User: What surface does this antibody Fv cover on bacterial GDP-mannose pyrophosphatase?

Target: MSDCRVFQVRRDWSVNPLTNLEHDFYCIEAPDWINIIPLTANEEVVMIEQYRHGIEEVTLEIPGGMVDRNETPKEAAPREMFEETGYRAARIVQLGKTRPNPAIQNNWIHTFLARDVRFESEPVFDGTEQTIVRLVPLAQVPALIANGTITHSLVVVAFHWLSLYKEGLIPVS

Starting Fv: VH: QVQLKQSDAELVKPGASVKISCKASGYTFTRQFIHWVKQKPEQGLDWIGYINPGKGITKYNEKFKDKVTLTADKSSSTASMHLNSLTSEDSAVYFCKRFLAEFYYWGQGTTLTVSS VL: DILMTQSHKFMSTSVGDRVSITCKASQDVSLFLAWYQQKPGRSPKVLIYSAISRATGVPDRFTGSGSGTDFTLTISNVQSEDLTDYFCQQDHRYPYTFGVGTKLELK

A model of the two together, with the target as the first chain:
């Protein structure tokens, strides 16, 4: 078992129900995550560029983060959006949730939409991470996915949720 | 359960200073702004400003910037408002609040009376 | 500063009536408008956020409408506990500003 500050690794000894064989498995125990699509009144997505140590590259993403212990996903989404971009919405809509990686992780990611977002204040960086806010017309996002500018799978999934929502396929909460 | 518990009512003399506190519980104190509001009868409510407790960053309504100082103590999860050079115009009920998106939480209010 | 005007400081009504309280902003505030109820000696209670969305636990007799500069809080089937103060707040631009309030009284 390793504690890496934001997740834990545990070893399980269990029976595979499809084969009836015993195996040990390693599982990442992590809090639930959120991401949020912030849309301006002009149909622009408030996106962020950030450096990702795992691939040593700058990526184009939407705001997101972990749900705190004393917080619901619906509370976490506008908080992370505000912390990372300085944008607020008066309300948000939950689009859905998915498993980030069920082969090895036990958490959910919850995806939200914030409409008519408004810039309120500059985010403050502590010098260890720096993000840059980019306004991207929503109409351009499919092309940015197709040409490999947007590579984060959970960001791609979030825009699929938005497509389902626009088709009237998601009950609003 | 998110709660904001404010300090007790104060009776003070003109010219003095006072501290009104707001103790937060039920959430991560450093990750939400605390806003302050003044309420006088007949004059309604005025937004005083906010503090970001995690970074110590403040913003003030211009009409209060020389009257009020906002602080936060991370170890006690307590935001405080300091009012200086008190006059009868400072007699009011003061609220702390936390809000973002649809989530609104208010303290119970602290009555300040400035009287000679 | 954005001035929030509630044209009536007092409104008289009877239990069971329908009443509408108005709030006008001096500049466009989009949907960044909340309606509060406040009983004497109590802190404000949010009824409506985002101009039209009812807060959790608020009875469906309270509805909000409007956007931009003109906003309305409507109370259908007024109850005796509704005879108190109501005010709007914009949170679109600093400094955030409030209406002076409308007191709903028994006719």

Advisor: It covers a charge-rich helix and neighbouring loops, with hydrophobic spots among the charges. All structures and binding changes here are computed, and none is confirmed by measurement. Numbering is sequential along each chain; antibody residues are marked heavy or light, and the rest belong to the target.

User: What does heavy Q32I + heavy F99Y + light Y94E do?

Advisor: It is predicted to be strongly deleterious, with no reliable bound structure. The original heavy residues only graze the target, while light Y94 in CDR-L3 hydrogen-bonds to E120. A glutamate there might repel E120, but the three effects cannot be separated.

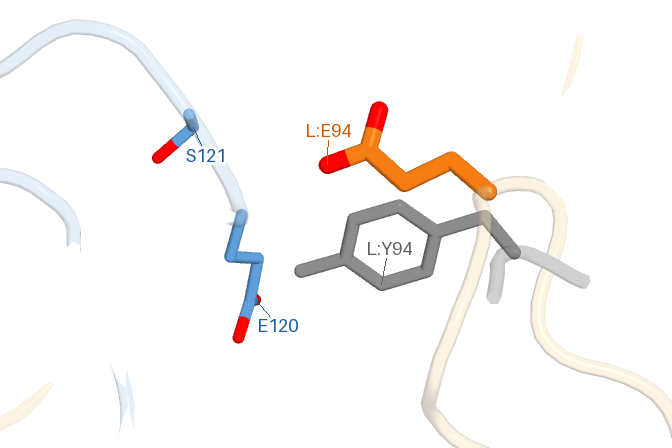
Light Y94E near target E120 and S121, with the old side chain gray, the new one orange and target residues blue. Only one of the repeated predictions is pictured each time, with dashes for its possible hydrogen bonds; the description keeps to bonds found in a majority of the models.

User: And heavy Y27I + heavy A101S + light Y94A?

Advisor: This mutant is far less likely to bind, by the model, and cannot be placed with confidence. Originally, heavy Y27 brushes N70, heavy A101 rests on P78 and light Y94 engages E120. Added polarity beside the proline or loss of a tyrosine could contribute.

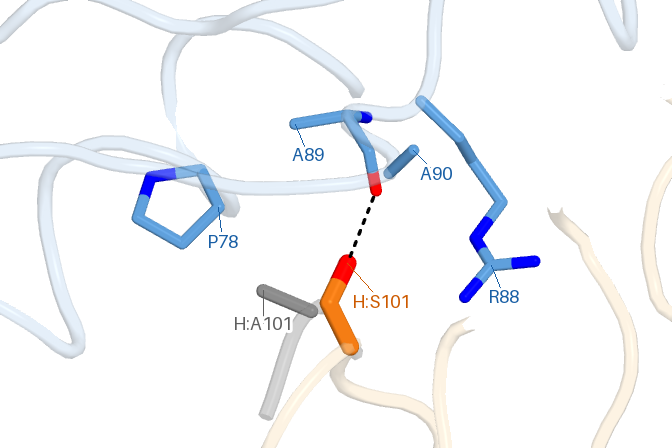
Heavy A101S with target P78, R88, A89 and A90.

User: What about heavy Y105W alone?

Advisor: A much weaker binder is expected. This CDR-H3 tyrosine only skims E75, and the mutant has no dependable pose. The larger indole may not fit, though so faint a contact explains little.

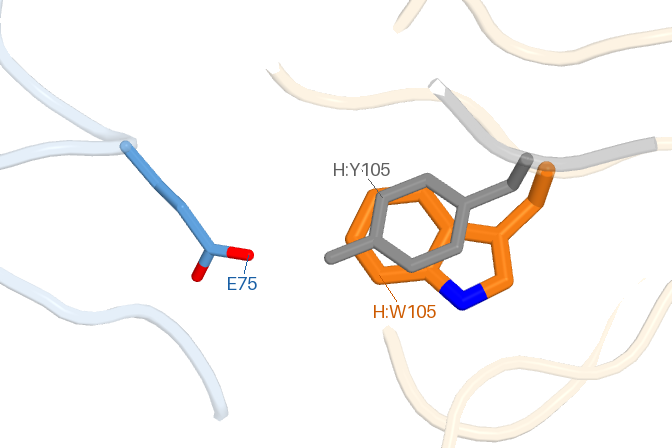
Heavy Y105W beside target E75.

User: How does light H92Y fare?

Advisor: It is predicted to be beneficial and becomes the running best. This CDR-L3 position keeps its backbone hydrogen bond and packing with R118, while losing the histidine's side-chain hydrogen bond. Tyrosine's broader ring may suit the flat, charged end of arginine.

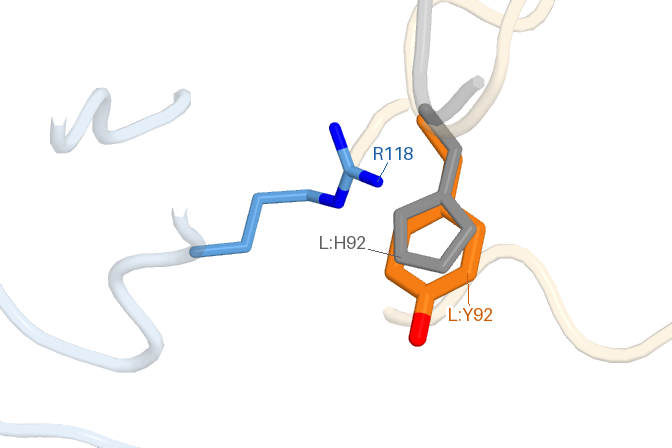
Light H92Y beside target R118.

User: What happens with heavy R31W + heavy E102R + light Y92R?

Advisor: The model makes binding far less likely and finds no trustworthy arrangement. Beforehand, heavy R31 forms salt bridges with D68, E80 and E83, heavy E102 pairs with K74, and light Y92 lies against R118. Removing those bridges and placing arginines near positive residues plausibly spoils the charge match, though no single substitution can be blamed.

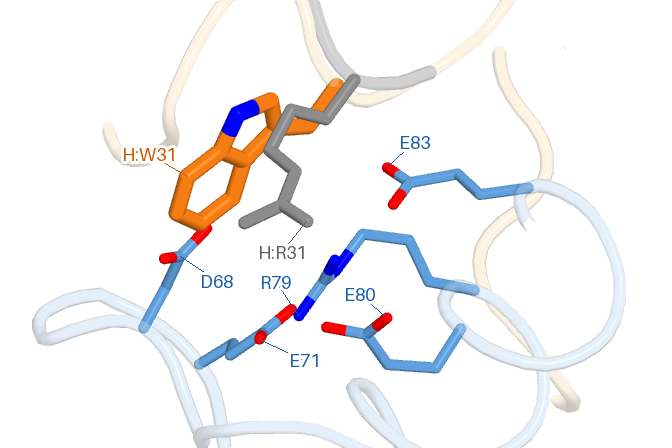
Heavy R31W, overlaid on the earlier design's pose, with target D68, E71, R79, E80 and E83.

User: And heavy T28P?

Advisor: It is expected to be a weaker binder than the running best. In CDR-H1, threonine's hydrogen bond to D68 gives way to proline packing against D68 and E71, and heavy K55 loses contact with V124. The new packing apparently fails to repay those losses.

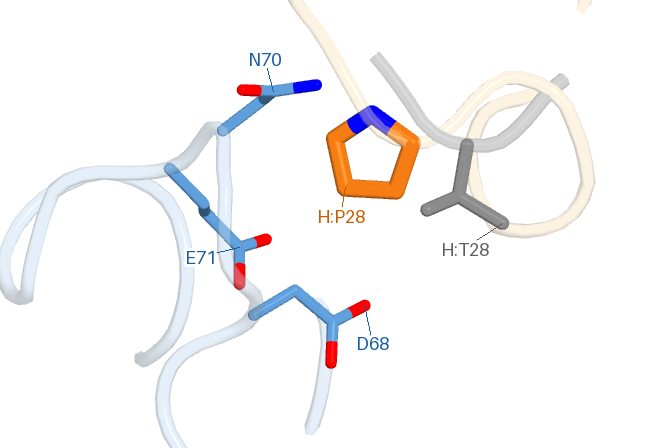
Heavy T28P with target D68, N70 and E71.

User: What about heavy T28P + heavy Q32Y + heavy Y50R?

Advisor: This combination is predicted to be beneficial, and all three substitutions carry forward. Where heavy Q32 only grazes R79, the tyrosine lies against E71 and R79 and hydrogen-bonds to E71 and the E75 backbone. Heavy P28 trades the D68 hydrogen bond for packing along D68, N70 and E71, while heavy position 50 in CDR-H2 scarcely reaches S121 either way. Elsewhere, light-chain contacts shift from R91 toward A90, and heavy Y105 loses a hydrogen bond to E75.

Since the proline alone is predicted to be deleterious, its companions presumably compensate. The tyrosine's ring and hydroxyl make it the likelier contributor, but no mutant isolates it.

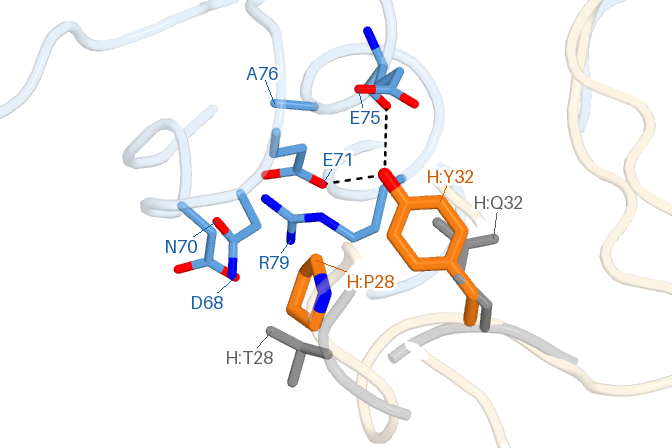
Heavy Q32Y + heavy T28P with target D68, N70, E71, E75, A76 and R79.

User: What does light R93F do?

Advisor: The prediction is neutral, so the running best stands. The arginine sits near the like-charged R118, which phenylalanine hardly contacts. Relieving that apparent repulsion brings no evident gain.

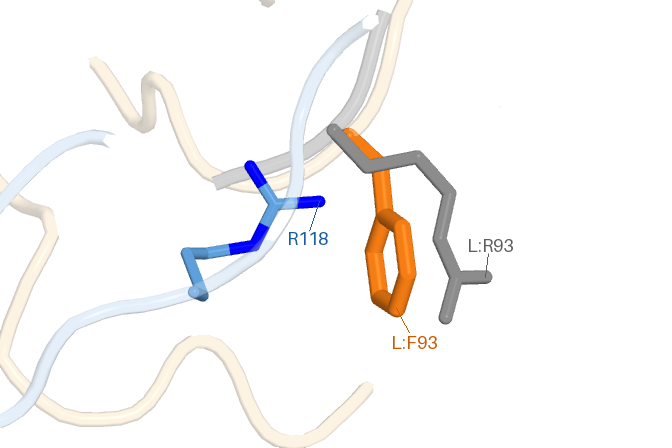
Light R93F beside target R118.

User: And light L31N?

Advisor: It is more likely to bind, by the model, and becomes the running best. The CDR-L1 leucine rests on A90 and R91, whereas asparagine only brushes A90 and D116. Heavy E102 gains a hydrogen bond to the I92 backbone, heavy Y105 regains its bond to E75, and light Y49 meets R91 again. In exchange, heavy E102 loses packing with K74, light S50 its bond to A90, and light D91 its salt bridge to R88. A smaller, polar residue may let the interface settle differently.

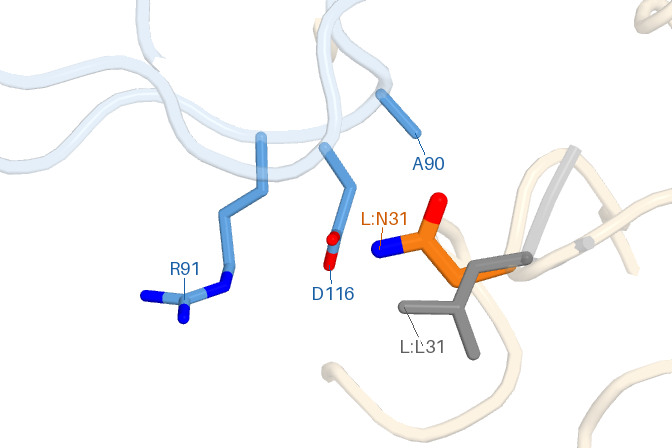
Light L31N with target A90, R91 and D116.

User: How does heavy F33Y compare?

Advisor: It is predicted to be neutral and is not kept. Either ring sits against F82, so the hydroxyl seems to add little. Heavy F99 also loses its contact with R88.

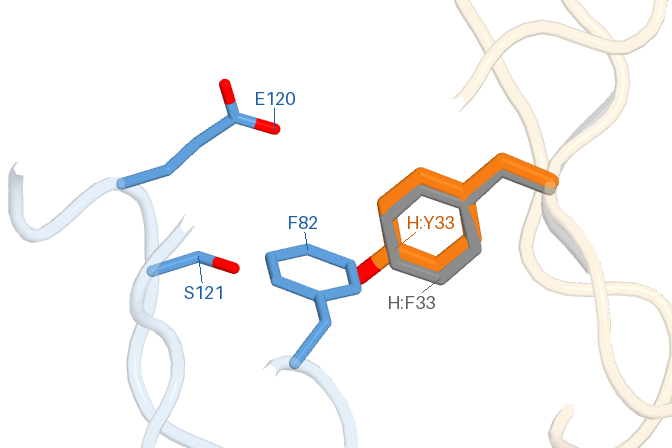
Heavy F33Y with target F82, E120 and S121.

User: What about light Y94V?

Advisor: An equally strong binder is expected, and the tyrosine stays. Valine gives up the hydrogen bond and packing with E120, and some contacts with F82 and R88 disappear elsewhere. Heavy R50 gains a salt bridge to E120, which may compensate.

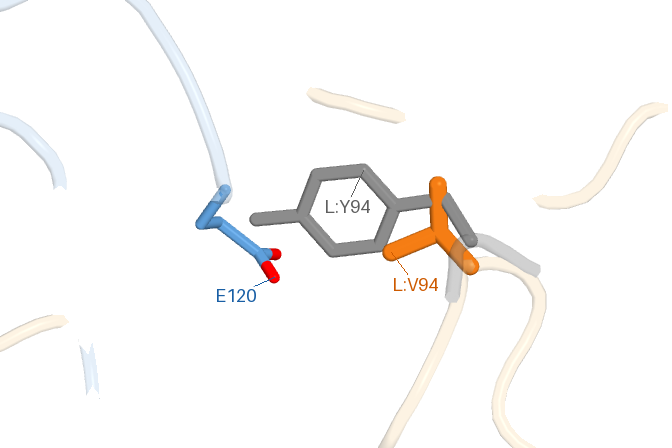
Light Y94V beside target E120.

User: And light F32L?

Advisor: This substitution is predicted to be strongly deleterious. The CDR-L1 phenylalanine spans R88, A89, A90 and R118, but leucine reaches only A90. Heavy F99 and heavy L100 also leave R88, and heavy K55 loses its V124 packing. A new backbone hydrogen bond to A90 and a restored salt bridge to R88 apparently cannot replace a flat ring among the arginines.

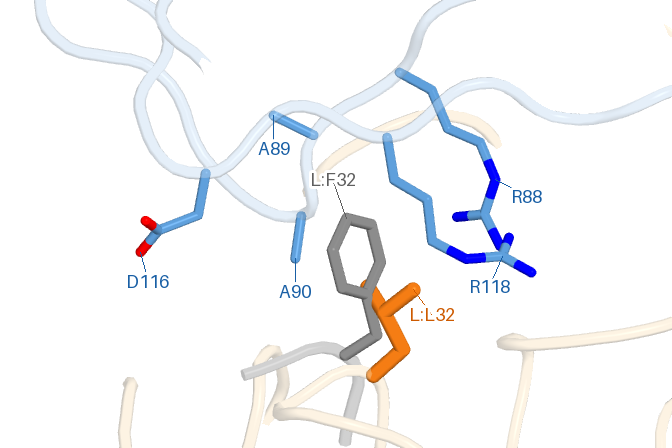
Light F32L with target R88, A89, A90, D116 and R118.

User: What does the reversal, light Y92H, do?

Advisor: It is about as likely to bind, by the model, so tyrosine is retained. Both rings lie against R118 with the same backbone hydrogen bond. Tyrosine's earlier advantage may depend on the surrounding sequence; the contacts do not explain the difference.

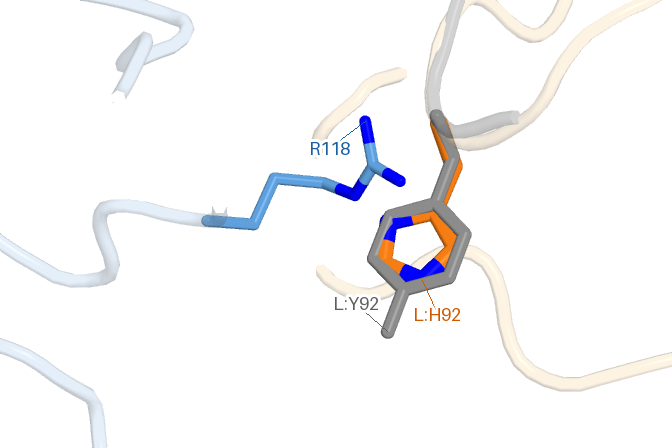
Light Y92H beside target R118.

User: What about heavy R31I + light S30Q + light N31S?

Advisor: It is expected to be a much weaker binder. Isoleucine at heavy 31 touches D68 and R79 but cannot make arginine's salt bridges to E80 and E83. Both light positions make only glancing contacts before and after, and light D91 regains its R88 bridge. Losing the arginine is the likeliest cause, though it is not isolated.

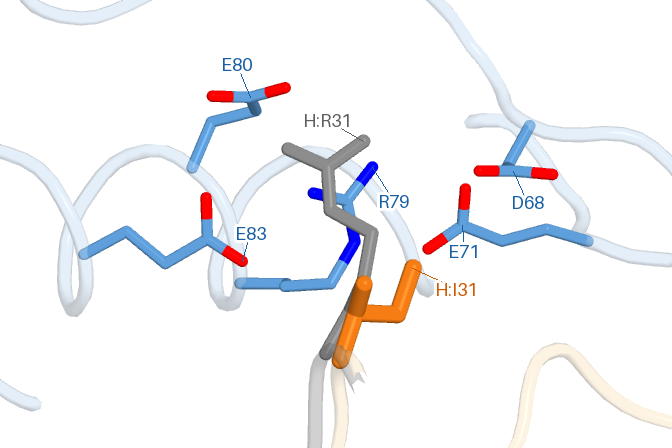
Heavy R31I with target D68, E71, R79, E80 and E83.

User: And heavy R50L?

Advisor: A neutral effect is predicted, leaving the running best unchanged. Arginine only skims S121, leucine makes no lasting target contact, and heavy F99 slips off R88. The charge appears dispensable in this setting.

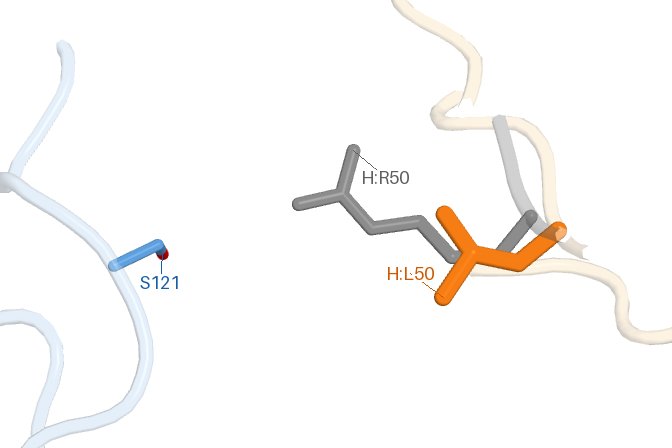
Heavy R50L near target S121.

User: Which design is best overall?

Advisor: The one carrying heavy T28P + heavy Q32Y + heavy Y50R + light L31N + light H92Y. It is expected to be a much stronger binder than the starting Fv, and its interface is confidently modelled.

Its sequence: VH: QVQLKQSDAELVKPGASVKISCKASGYPFTRYFIHWVKQKPEQGLDWIGRINPGKGITKYNEKFKDKVTLTADKSSSTASMHLNSLTSEDSAVYFCKRFLAEFYYWGQGTTLTVSS VL: DILMTQSHKFMSTSVGDRVSITCKASQDVSNFLAWYQQKPGRSPKVLIYSAISRATGVPDRFTGSGSGTDFTLTISNVQSEDLTDYFCQQDYRYPYTFGVGTKLELK

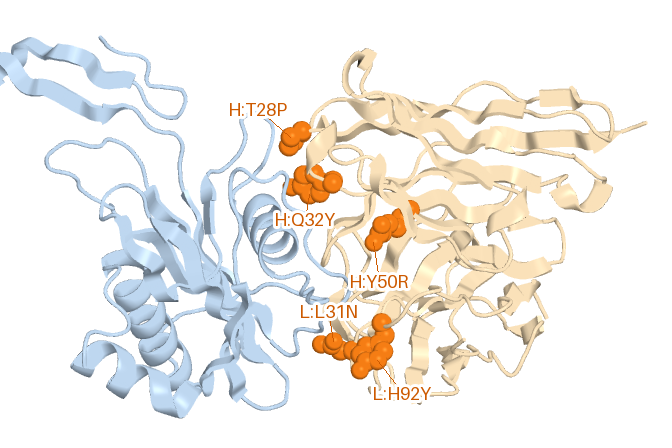
The whole final complex, with the target pale blue, the binder pale orange and side chains that differ from the start as orange spheres.

User: What does this target want from a binder?

Advisor: Along the helix, the predictions favor complementary charges: heavy R31 facing E80 and E83, heavy R98 facing E75, and heavy E102 facing K74. Nonpolar heavy F33, heavy L100 and heavy A101 cover P78 and F82, while heavy Y32 supplies packing and hydrogen bonds near E71. Much of this rests on modelled contacts or combined substitutions.

On the loops, they favor an aromatic at light 32, a ring at light 92 against R118, asparagine over leucine at light 31, and probably a polar partner for E120. Heavy 33, heavy 50, light 93 and light 94 each tolerate an alternative. The predictions argue against leucine at light 32, tryptophan at heavy 105, proline at heavy 28 on its own, and combinations that strip the helix's salt bridges.